# An antibody Fv against an AlpA family transcriptional regulator

The target is an AlpA family transcriptional regulator from Nitrosospira multiformis.

Target sequence: MDRLVTSGRTTMTVKRKSVKRNLDRKPKVREAMGWGNSTLYDRIGNGLFVPPVKIGPRASAWPSDEIALLQEAYIAEKSQEEIRALVTQLVAARKEAL

Starting Fv, with each chain numbered sequentially: VH: DVQLQESGPSLVKPSQTLSLTCSVTGDSLTWYEWSWIRKFPGNRLEYMGYVDMDGYSYYNPSLKSRISITRDTSKNQYYLDLNSVTTEDTATYYCANLARGYWGQGTLVTVSA VL: DIVLTQSPATLSVTPGNSVSLSCRASQSVSTRLHWYQQKSHESPRLLIKFATTLESGIPSRFSGSGSGTDFTLSINSVETEDFGMYFCQQLKETPYTFGGGTKLEIK

A model of the two together, with the target as the first chain:
């Protein structure tokens, strides 16, 4: 579900703003971006994708909202500089949670 | 700067286990995949396997379950164990991070009676 | 396993001339192919990643082309420091296999 309401569209009813974040494991992230392992790691190493968060001693995952934002940036054919800036912003935002 | 350095014995007897250590500085083993690769006399390179960012391992089927790749994140080291070696396992062994293009200096291991 | 066939096995060249090295895959690897240089008693040095992307710090006389099954490493105006072994590696699927190498030597 996620969102049925807009910020800007006409509505005479209650506005819904709930955004659910999943923690997606590597296979799902690779599928969403159409990347293999080597490409995913190369993008992370060059600041063109966000690194995972550790969700356990043997478990890493990515916030689904960050994946979606980066996916849209690639679809929009943003420059590498623009993508690096987005990655920096997303990682910084992780530390300001709560 | 990321550096990888192999260490271990240079001579191993047949039927024994070859054990090597890769010490990593400048990056954490909890990121990427960390590989072992060997180069035989005659310049043939063989991909042996990796340990991933979560500590799970992949092994080349050609090594027939003789291989184990493990890590110790507190020491930032990962390890190669190759069991039941023969003279055909004589090679230069490299640790590597393929995503970043980093390779150790390599260590020659000779398997000889 | 994906087999990579490099040709020629040995390439003799006079410094200043240009060369092309071939790597052919037994099945498509898309663009997931790297090129390495290895000199005697040294570790492999990454030159080209993902078929065409020049690695940072590598001279611009090196370039890569190709996709799918047919790949080329080009060296424009070979310098004496370029002699040594050249390997391709595919990273589409494990095991991440290597080609047999091309030896570039002085003519």
């Amino acid at each position: 579900m996620d969102r049925l309401v807009t910020s800007g569209r006409t509505t005479m009813t209650v506005k819904r703003k709930s955004v659910k974040r999943n923690l997606d494991r590597k296979p799902k992230v690779r599928e969403a971006m159409g990347w293999g392992n080597s490409t995913l790691y190369d993008r992370i190493g060059n600041g063109l994708f966000v690194p995972p968060v550790k969700i356990g001693p043997r478990a890493s995952a990515w916030p689904s909202d960050e994946i979606a934002l980066l996916q849209e940036a690639y679809i929009a054919e943003k420059s590498q500089e623009e993508i690096r800036a987005l990655v920096t912003q997303l990682v910084a935002a992780r530390k300001e949670a709560l | 700067d990321v550096q990888l350095q192999e260490s271990g014995p240079s001579l191993v007897k047949p039927s024994q286990t070859l054990s090597l250590t890769c010490s990593v500085t400048g990056d954490s083993l909890t990121w990427y995949e960390w590989s072992w690769i060997r180069k035989f006399p005659g310049n043939r390179l063989e991909y042996m396997g990796y340990v991933d960012m979560d500590g799970y391992s992949y092994y080349n089927p050609s090594l027939k379950s003789r291989i184990s790749i493990t890590r110790d994140t507190s020491k930032n080291q990962y390890y190669l164990d190759l069991n039941s070696v023969t003279t055909e396992d004589t090679a230069t062994y490299y640790c590597a991070n393929l995503a970043r293009g980093y390779w150790g200096q390599g260590t020659l291991v000779t398997v000889s009676a | 396993d994906i087999v990579l066939t490099q040709s020629p096995a040995t390439l003799s060249v006079t410094p200043g001339n240009s060369v092309s090295l071939s790597c052919r895959a037994s099945q498509s690897v898309s663009t997931r192919l790297h090129w390495y240089q290895q000199k005697s008693h040294e570790s492999p040095r990454l030159l080209i990643k993902f078929a065409t992307t020049l690695e940072s710090g590598i001279p611009s006389r090196f370039s890569g082309s190709g996709s799918g099954t047919d790949f080329t490493l080009s060296i424009n105006s070979v310098e004496t420091e370029d002699f040594g072994m050249y390997f391709c590696q595919q990273l589409k699927e494990t095991p991440y296999t290597f080609g047999g190498g091309t030896k570039l030597e002085i003519k």

All structures and binding outcomes here are computed predictions rather than measurements.

## Heavy-chain CDR-H2 and CDR-H1

The first trial mutates M to Y at heavy-chain position 53, in CDR-H2. The methionine lies against target P52, S60 and W62, while its backbone hydrogen-bonds to target K54. Basically, the mutation pushes predicted binding far below that of the starting design. The variant has no reliable pose, so there are no new contacts to read. My guess is that a flexible methionine can follow the contours of this site, whereas a broad, rigid ring cannot.

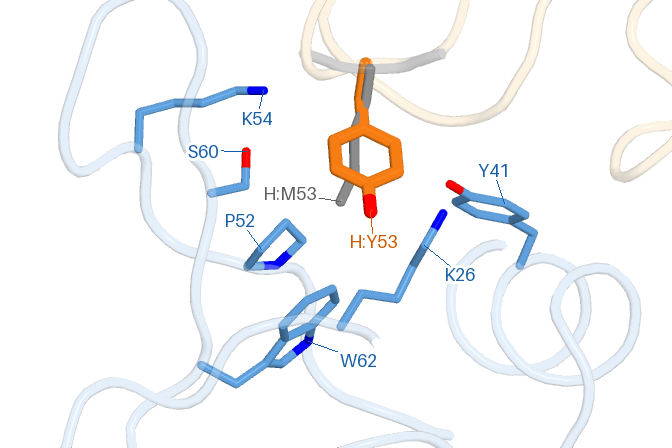
Heavy-chain M to Y at position 53, laid onto the earlier design's pose, with the old side chain gray, the new one orange, and target residues including P52, K54, S60 and W62 blue. Only one of the repeated predictions is pictured each time, with dashes for its possible hydrogen bonds; only those that persist from model to model count as bonds in the text.

The next trial takes E to D at heavy-chain position 33, in CDR-H1. This glutamate forms a salt bridge with target K26, hydrogen-bonds to N37 and rests against Y41. The predicted verdict is greatly reduced binding, and again the complex cannot be placed with confidence. Aspartate has the same charge but is one methylene shorter, so the likely problem is reach. The starting design remains the best design so far.

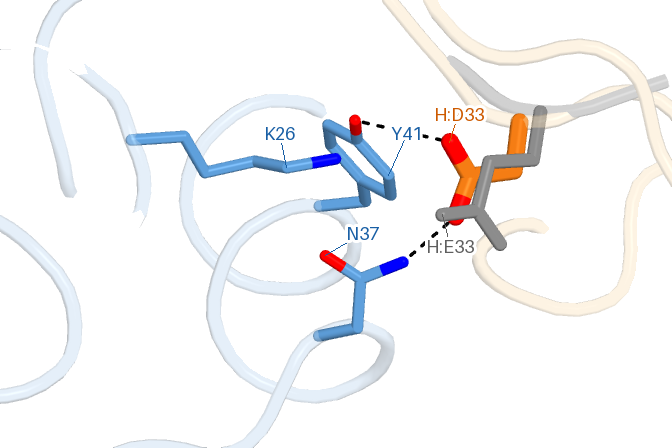
Heavy-chain E to D at position 33, with target K26, N37 and Y41.

## The light-chain loops

In CDR-L1, the trial is R to E at light-chain position 32, where the arginine only grazes target G34, W35 and G36. With glutamate introduced, the prediction for binding is improvement, and this becomes the best design so far. The new side chain is just as peripheral, brushing target G36, S38 and T39, so direct contacts don't explain the gain. Electrostatics might: the target is rich in lysine and arginine, and the start of a helix, where S38 and T39 sit, tends to favor a nearby negative charge.

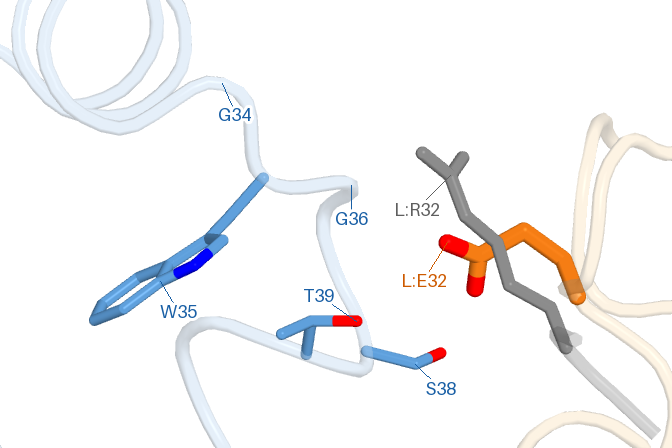
Light-chain R to E at position 32, with target G34, W35, G36, S38 and T39.

On that background comes L to V at light-chain position 91, a CDR-L3 residue that leans on target S38. The mutation seems to enhance predicted affinity, and it is carried forward. Valine still touches S38, and its backbone now makes a hydrogen bond to that serine. A shorter side chain probably lets the loop settle close enough for the main chain to take part.

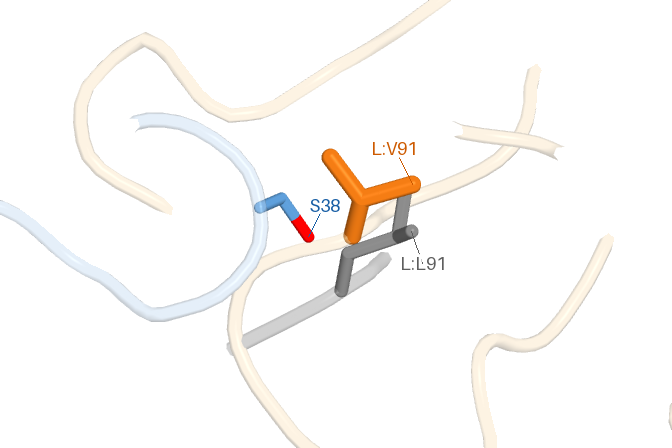
Light-chain L to V at position 91, with target S38.

The following trial mutates F to Q at light-chain position 50, in CDR-L2. The phenyl ring covers S38, T39 and D42 on the target helix. Basically, glutamine pushes predicted binding downward, and phenylalanine stays.

The glutamine hydrogen-bonds to target S38 but gives up the ring's packing, and the backbone bond from light-chain V91 to S38 disappears. Elsewhere, heavy-chain R100 gains a salt bridge with target D42, and light-chain E32 gains a hydrogen bond to the backbone of target G36. These polar additions apparently do not pay for what is lost. Even a polar stretch of helix can be well served by a flat hydrophobic cover.

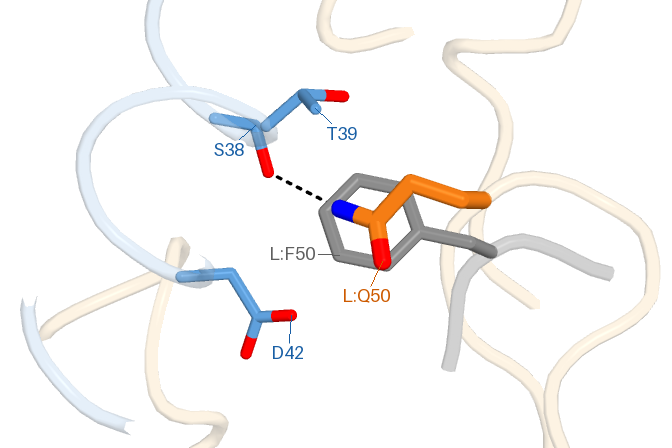
Light-chain F to Q at position 50, with target S38, T39 and D42.

## The heavy-chain loops against the target's helix and strands

Back in CDR-H1, the trial is W to I at heavy-chain position 31, where the indole sits against target P51 and P52. The computed verdict is improved binding, which makes this the best design so far. Isoleucine makes only glancing contact with target I44, P51 and P52, but heavy-chain M53 now reaches target Y41. I suspect that removing the bulky ring lets the neighboring residues seat better, and that this is worth more than the tryptophan's own contacts.

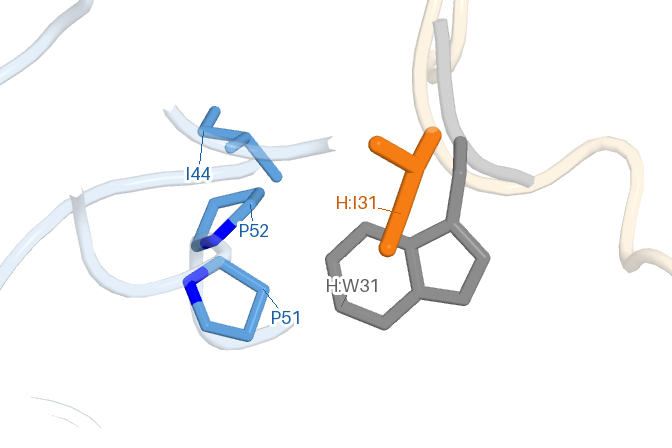
Heavy-chain W to I at position 31, with target I44, P51 and P52.

One residue along, the mutation is T to S at heavy-chain position 30. The threonine lies against target K54 and hydrogen-bonds to it through the backbone. If serine is introduced, the prediction is essentially no change in binding, and threonine is retained. Serine hardly meets K54, and heavy-chain M53 loses its contact with target Y41. Neither loss registers, which cautions against crediting the previous gain to that Y41 contact alone.

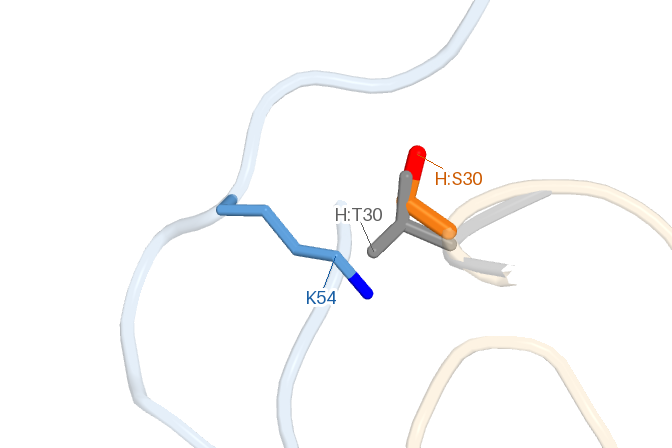
Heavy-chain T to S at position 30, with target K54.

Next is Y to F at heavy-chain position 32, also in CDR-H1. In the best design so far, this tyrosine lies across Y41, I44 and G45 of the target helix. The mutation seems to leave predicted affinity intact, and it is not taken forward. Phenylalanine covers the same residues, although light-chain K49 no longer packs against target D42. The hydroxyl therefore looks dispensable. The ring probably does the work, helped by a glycine that leaves the helix surface open to a flat side chain.

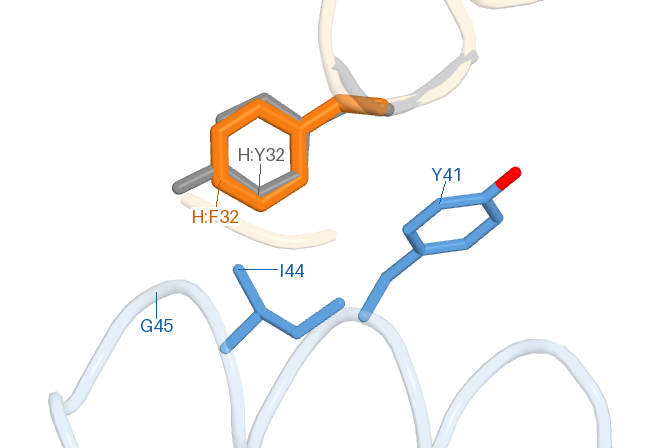
Heavy-chain Y to F at position 32, with target Y41, I44 and G45.

In CDR-H2, the trial is Y to W at heavy-chain position 56, whose ring rests on target R58. Basically, tryptophan moves predicted binding nowhere, so tyrosine stays. The new residue keeps the R58 contact and adds a hydrogen bond to its backbone. Meanwhile, packing is lost between heavy-chain M53 and target S60, and between light-chain K49 and target D42. Either aromatic seems a suitable partner for the arginine, and the small gains and losses may cancel.

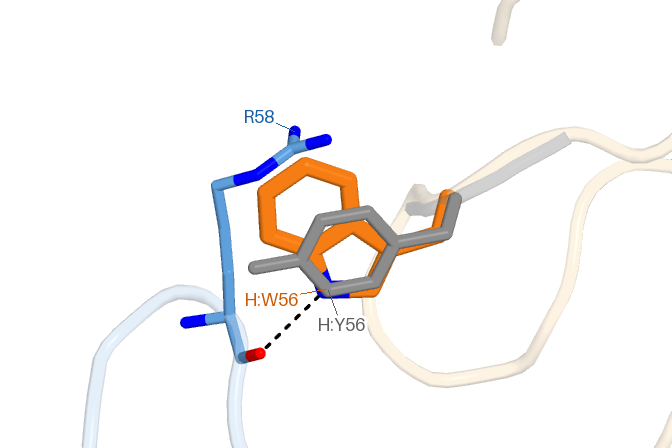
Heavy-chain Y to W at position 56, with target R58.

Another trial takes Y to T at heavy-chain position 32, replacing the ring that spans target Y41, I44 and G45. The verdict in the prediction is reduced binding, and the mutation is dropped. Threonine packs only against Y41. Target P52 also changes partners, gaining heavy-chain I31 and losing heavy-chain M53. A short, branched side chain is presumably too small to cover this stretch of helix.

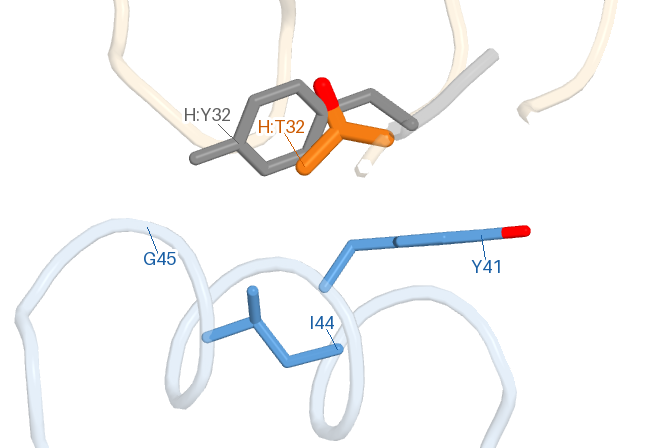
Heavy-chain Y to T at position 32, with target Y41, I44 and G45.

Then comes D to F at heavy-chain position 54, in CDR-H2. The aspartate forms a salt bridge with target K54, hydrogen-bonds to both the backbone and side chain of S60, and sits against R58 and A59. If phenylalanine is introduced, the predicted result is severe impairment, so aspartate is kept. No trustworthy pose emerges for the variant. A phenyl ring can replace neither the charge nor the hydrogen bonds, and it may also be too large for the site.

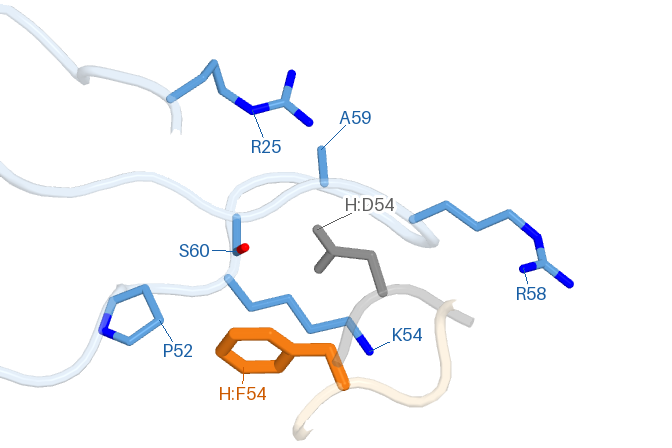
Heavy-chain D to F at position 54, with target R25, P52, K54, R58, A59 and S60.

## CDR-L1 and the three heavy-chain loops

At the edge of the interface, the trial is E to D at light-chain position 32, where the glutamate skims target G36, S38 and T39. Shortening it seems to leave predicted affinity as it was, and glutamate is retained. Aspartate makes only a faint contact with T39. This fits the idea that charge matters here more than geometry, though without a neutral variant we cannot separate the benefit of an acid from that of removing the original arginine.

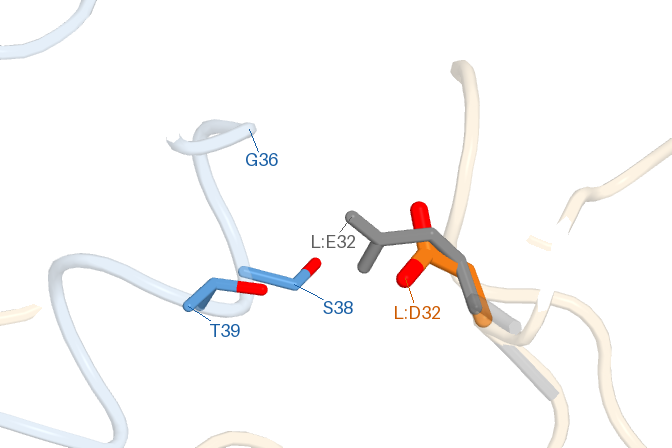
Light-chain E to D at position 32, with target G36, S38 and T39.

The next mutation is Y to R at heavy-chain position 32, the tyrosine over target Y41, I44 and G45. Basically, arginine drives predicted binding sharply downward, and it is discarded. It makes only marginal contact with those residues, and the adjacent heavy-chain E33 loses its salt bridge with target K26. A flexible, charged chain is probably a poor cover for this largely nonpolar patch, and the disturbance appears to spread to its neighbor.

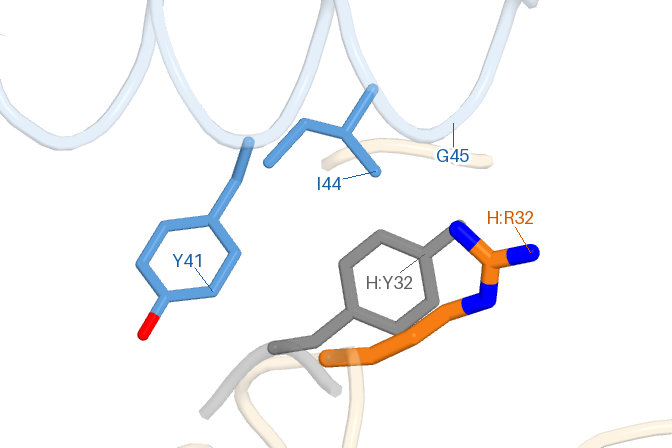
Heavy-chain Y to R at position 32, with target Y41, I44 and G45.

A further trial puts Y to H at heavy-chain position 32, against the same target patch of Y41, I44 and G45. The modelled verdict is reduced binding, so tyrosine stays. Histidine still packs against Y41 and I44, but no longer against G45. Being aromatic is apparently not sufficient: the smaller, more polar imidazole does less than the six-membered ring of tyrosine or phenylalanine.

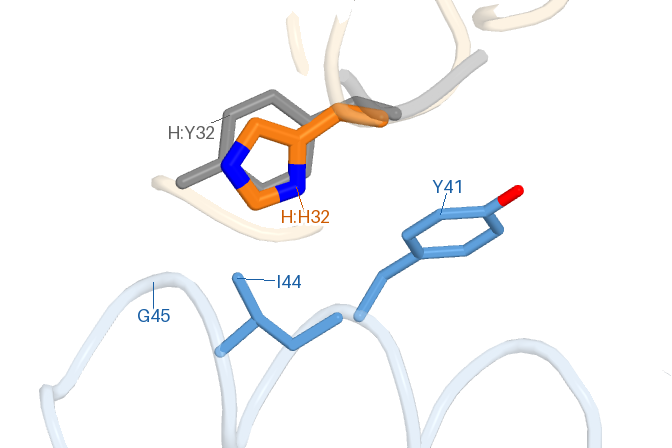
Heavy-chain Y to H at position 32, with target Y41, I44 and G45.

In CDR-H3, the trial is R to H at heavy-chain position 100. In the best design so far, the arginine lies against target G45 and hydrogen-bonds to its backbone. With histidine introduced, binding is expected to be impaired, and arginine is kept. The histidine still touches G45, but the hydrogen bond is gone. Carbonyls near the end of a helix are good acceptors for a long, positively charged donor, and histidine probably lacks the reach.

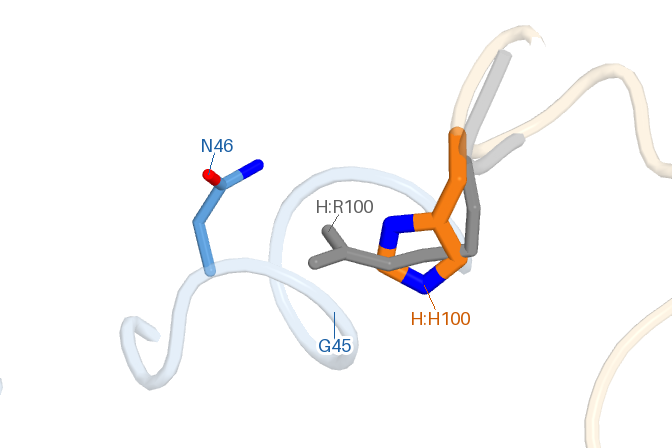
Heavy-chain R to H at position 100, with target G45 and N46.

Back in CDR-H2, the mutation is D to A at heavy-chain position 54, where the aspartate pairs with target K54, bonds to S60 and touches R58 and A59. Alanine seems to diminish predicted affinity greatly, and it is not adopted. It retains only the packing against R58 and A59.

The effects spread further. Heavy-chain E33 loses its hydrogen bond to target N37, and heavy-chain M53 loses both its contact with target Y41 and its backbone bond to target K54. New interactions, from heavy-chain Y50 to target K26 and from light-chain E32 to target G36, do not compensate. Since a small residue fares badly too, bulk alone is unlikely to explain the phenylalanine result, and the carboxylate itself appears to be needed.

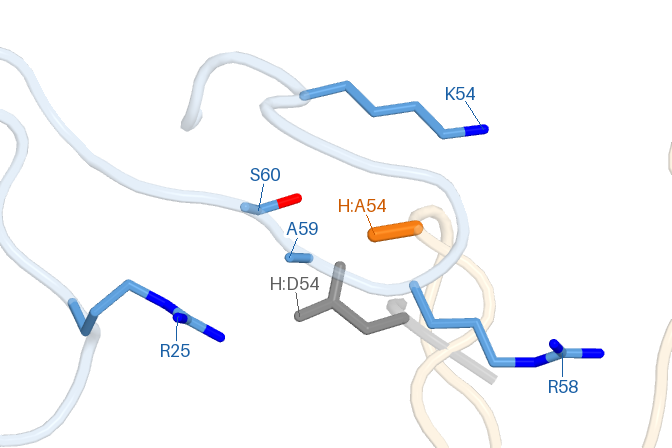
Heavy-chain D to A at position 54, with target R25, K54, R58, A59 and S60.

The next trial is Y to I at heavy-chain position 32, again replacing the ring on target Y41, I44 and G45. Basically, isoleucine sends predicted binding steeply downward, and tyrosine remains. Only the packing on Y41 survives, while heavy-chain E33 loses its salt bridge with target K26 and heavy-chain M53 comes away from target Y41. Hydrophobicity without a flat shape is apparently not enough. Both of the most damaging mutations here, arginine and isoleucine, break the K26 salt bridge, so the ring may also help hold heavy-chain E33 in place.

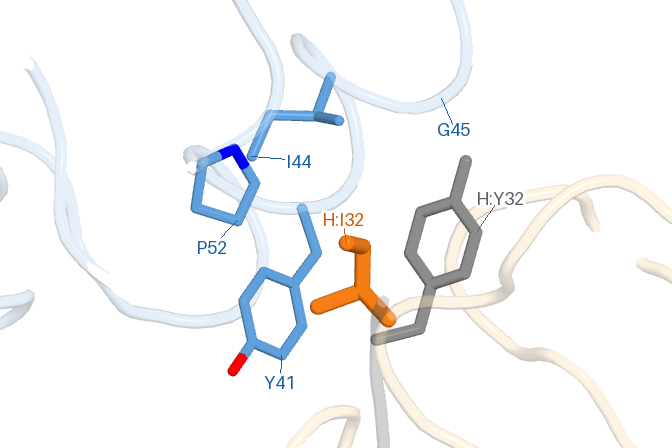
Heavy-chain Y to I at position 32, with target Y41, I44, G45 and P52.

Another trial mutates D to E at heavy-chain position 54, lengthening the acid that engages target K54, R58, A59 and S60. The predicted verdict is reduced binding, though less severely than with alanine or phenylalanine, and aspartate stays.

Glutamate keeps the packing on R58 and A59 and the bond to the S60 backbone. However, its salt bridge goes to target R25 instead of K54, and the bond to the S60 side chain is lost. Heavy-chain M53 also loses its backbone bond to target K54 and its contact with S60. The charge probably preserves part of the interaction, but aspartate's length seems to fit the whole network better.

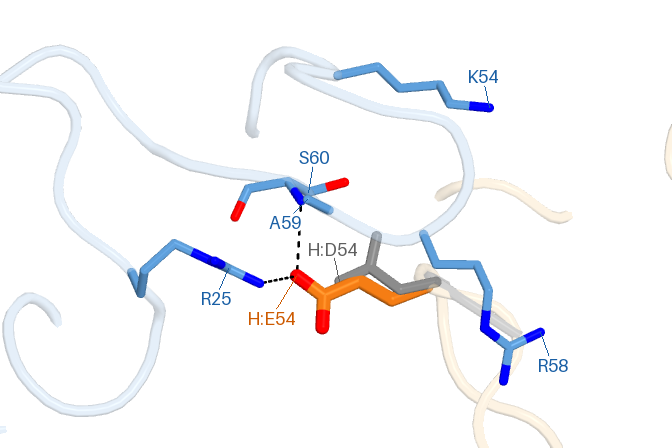
Heavy-chain D to E at position 54, with target R25, K54, R58, A59 and S60.

## The interface as a whole

The best design overall carries three mutations: R to E at light-chain position 32, L to V at light-chain position 91, and W to I at heavy-chain position 31. It is predicted to bind far better than the starting design, and its interface is modelled with confidence.

Final Fv: VH: DVQLQESGPSLVKPSQTLSLTCSVTGDSLTIYEWSWIRKFPGNRLEYMGYVDMDGYSYYNPSLKSRISITRDTSKNQYYLDLNSVTTEDTATYYCANLARGYWGQGTLVTVSA VL: DIVLTQSPATLSVTPGNSVSLSCRASQSVSTELHWYQQKSHESPRLLIKFATTLESGIPSRFSGSGSGTDFTLSINSVETEDFGMYFCQQVKETPYTFGGGTKLEIK

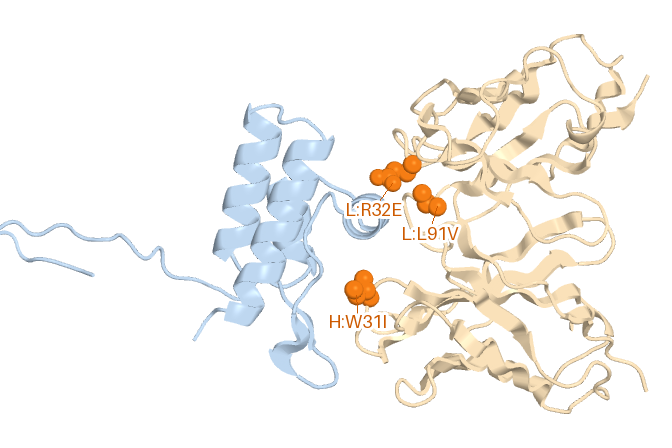
The whole final complex, with the target pale blue, the binder pale orange, and the side chains that differ from the start as orange spheres.

The predictions favor a heavy-chain core with two acids of just the right length: glutamate at 33 for target K26 and N37, and aspartate at 54 for target K54 and S60. Heavy-chain position 32 wants tyrosine or phenylalanine over target Y41, I44 and G45. Also on the heavy chain, the flexible methionine at 53 is preferred to tyrosine, and arginine at 100 to histidine. Position 30 accepts threonine or serine, and position 56 accepts tyrosine or tryptophan against target R58.

On the light chain, the predictions favor phenylalanine at 50 over target S38, T39 and D42, a compact valine at 91 beside target S38, and either acid at 32. They argue against arginine at light-chain 32, the bulk of tryptophan at heavy-chain 31, swapping the rings that cover the target helix for polar or branched side chains, and changing the length of either core acid.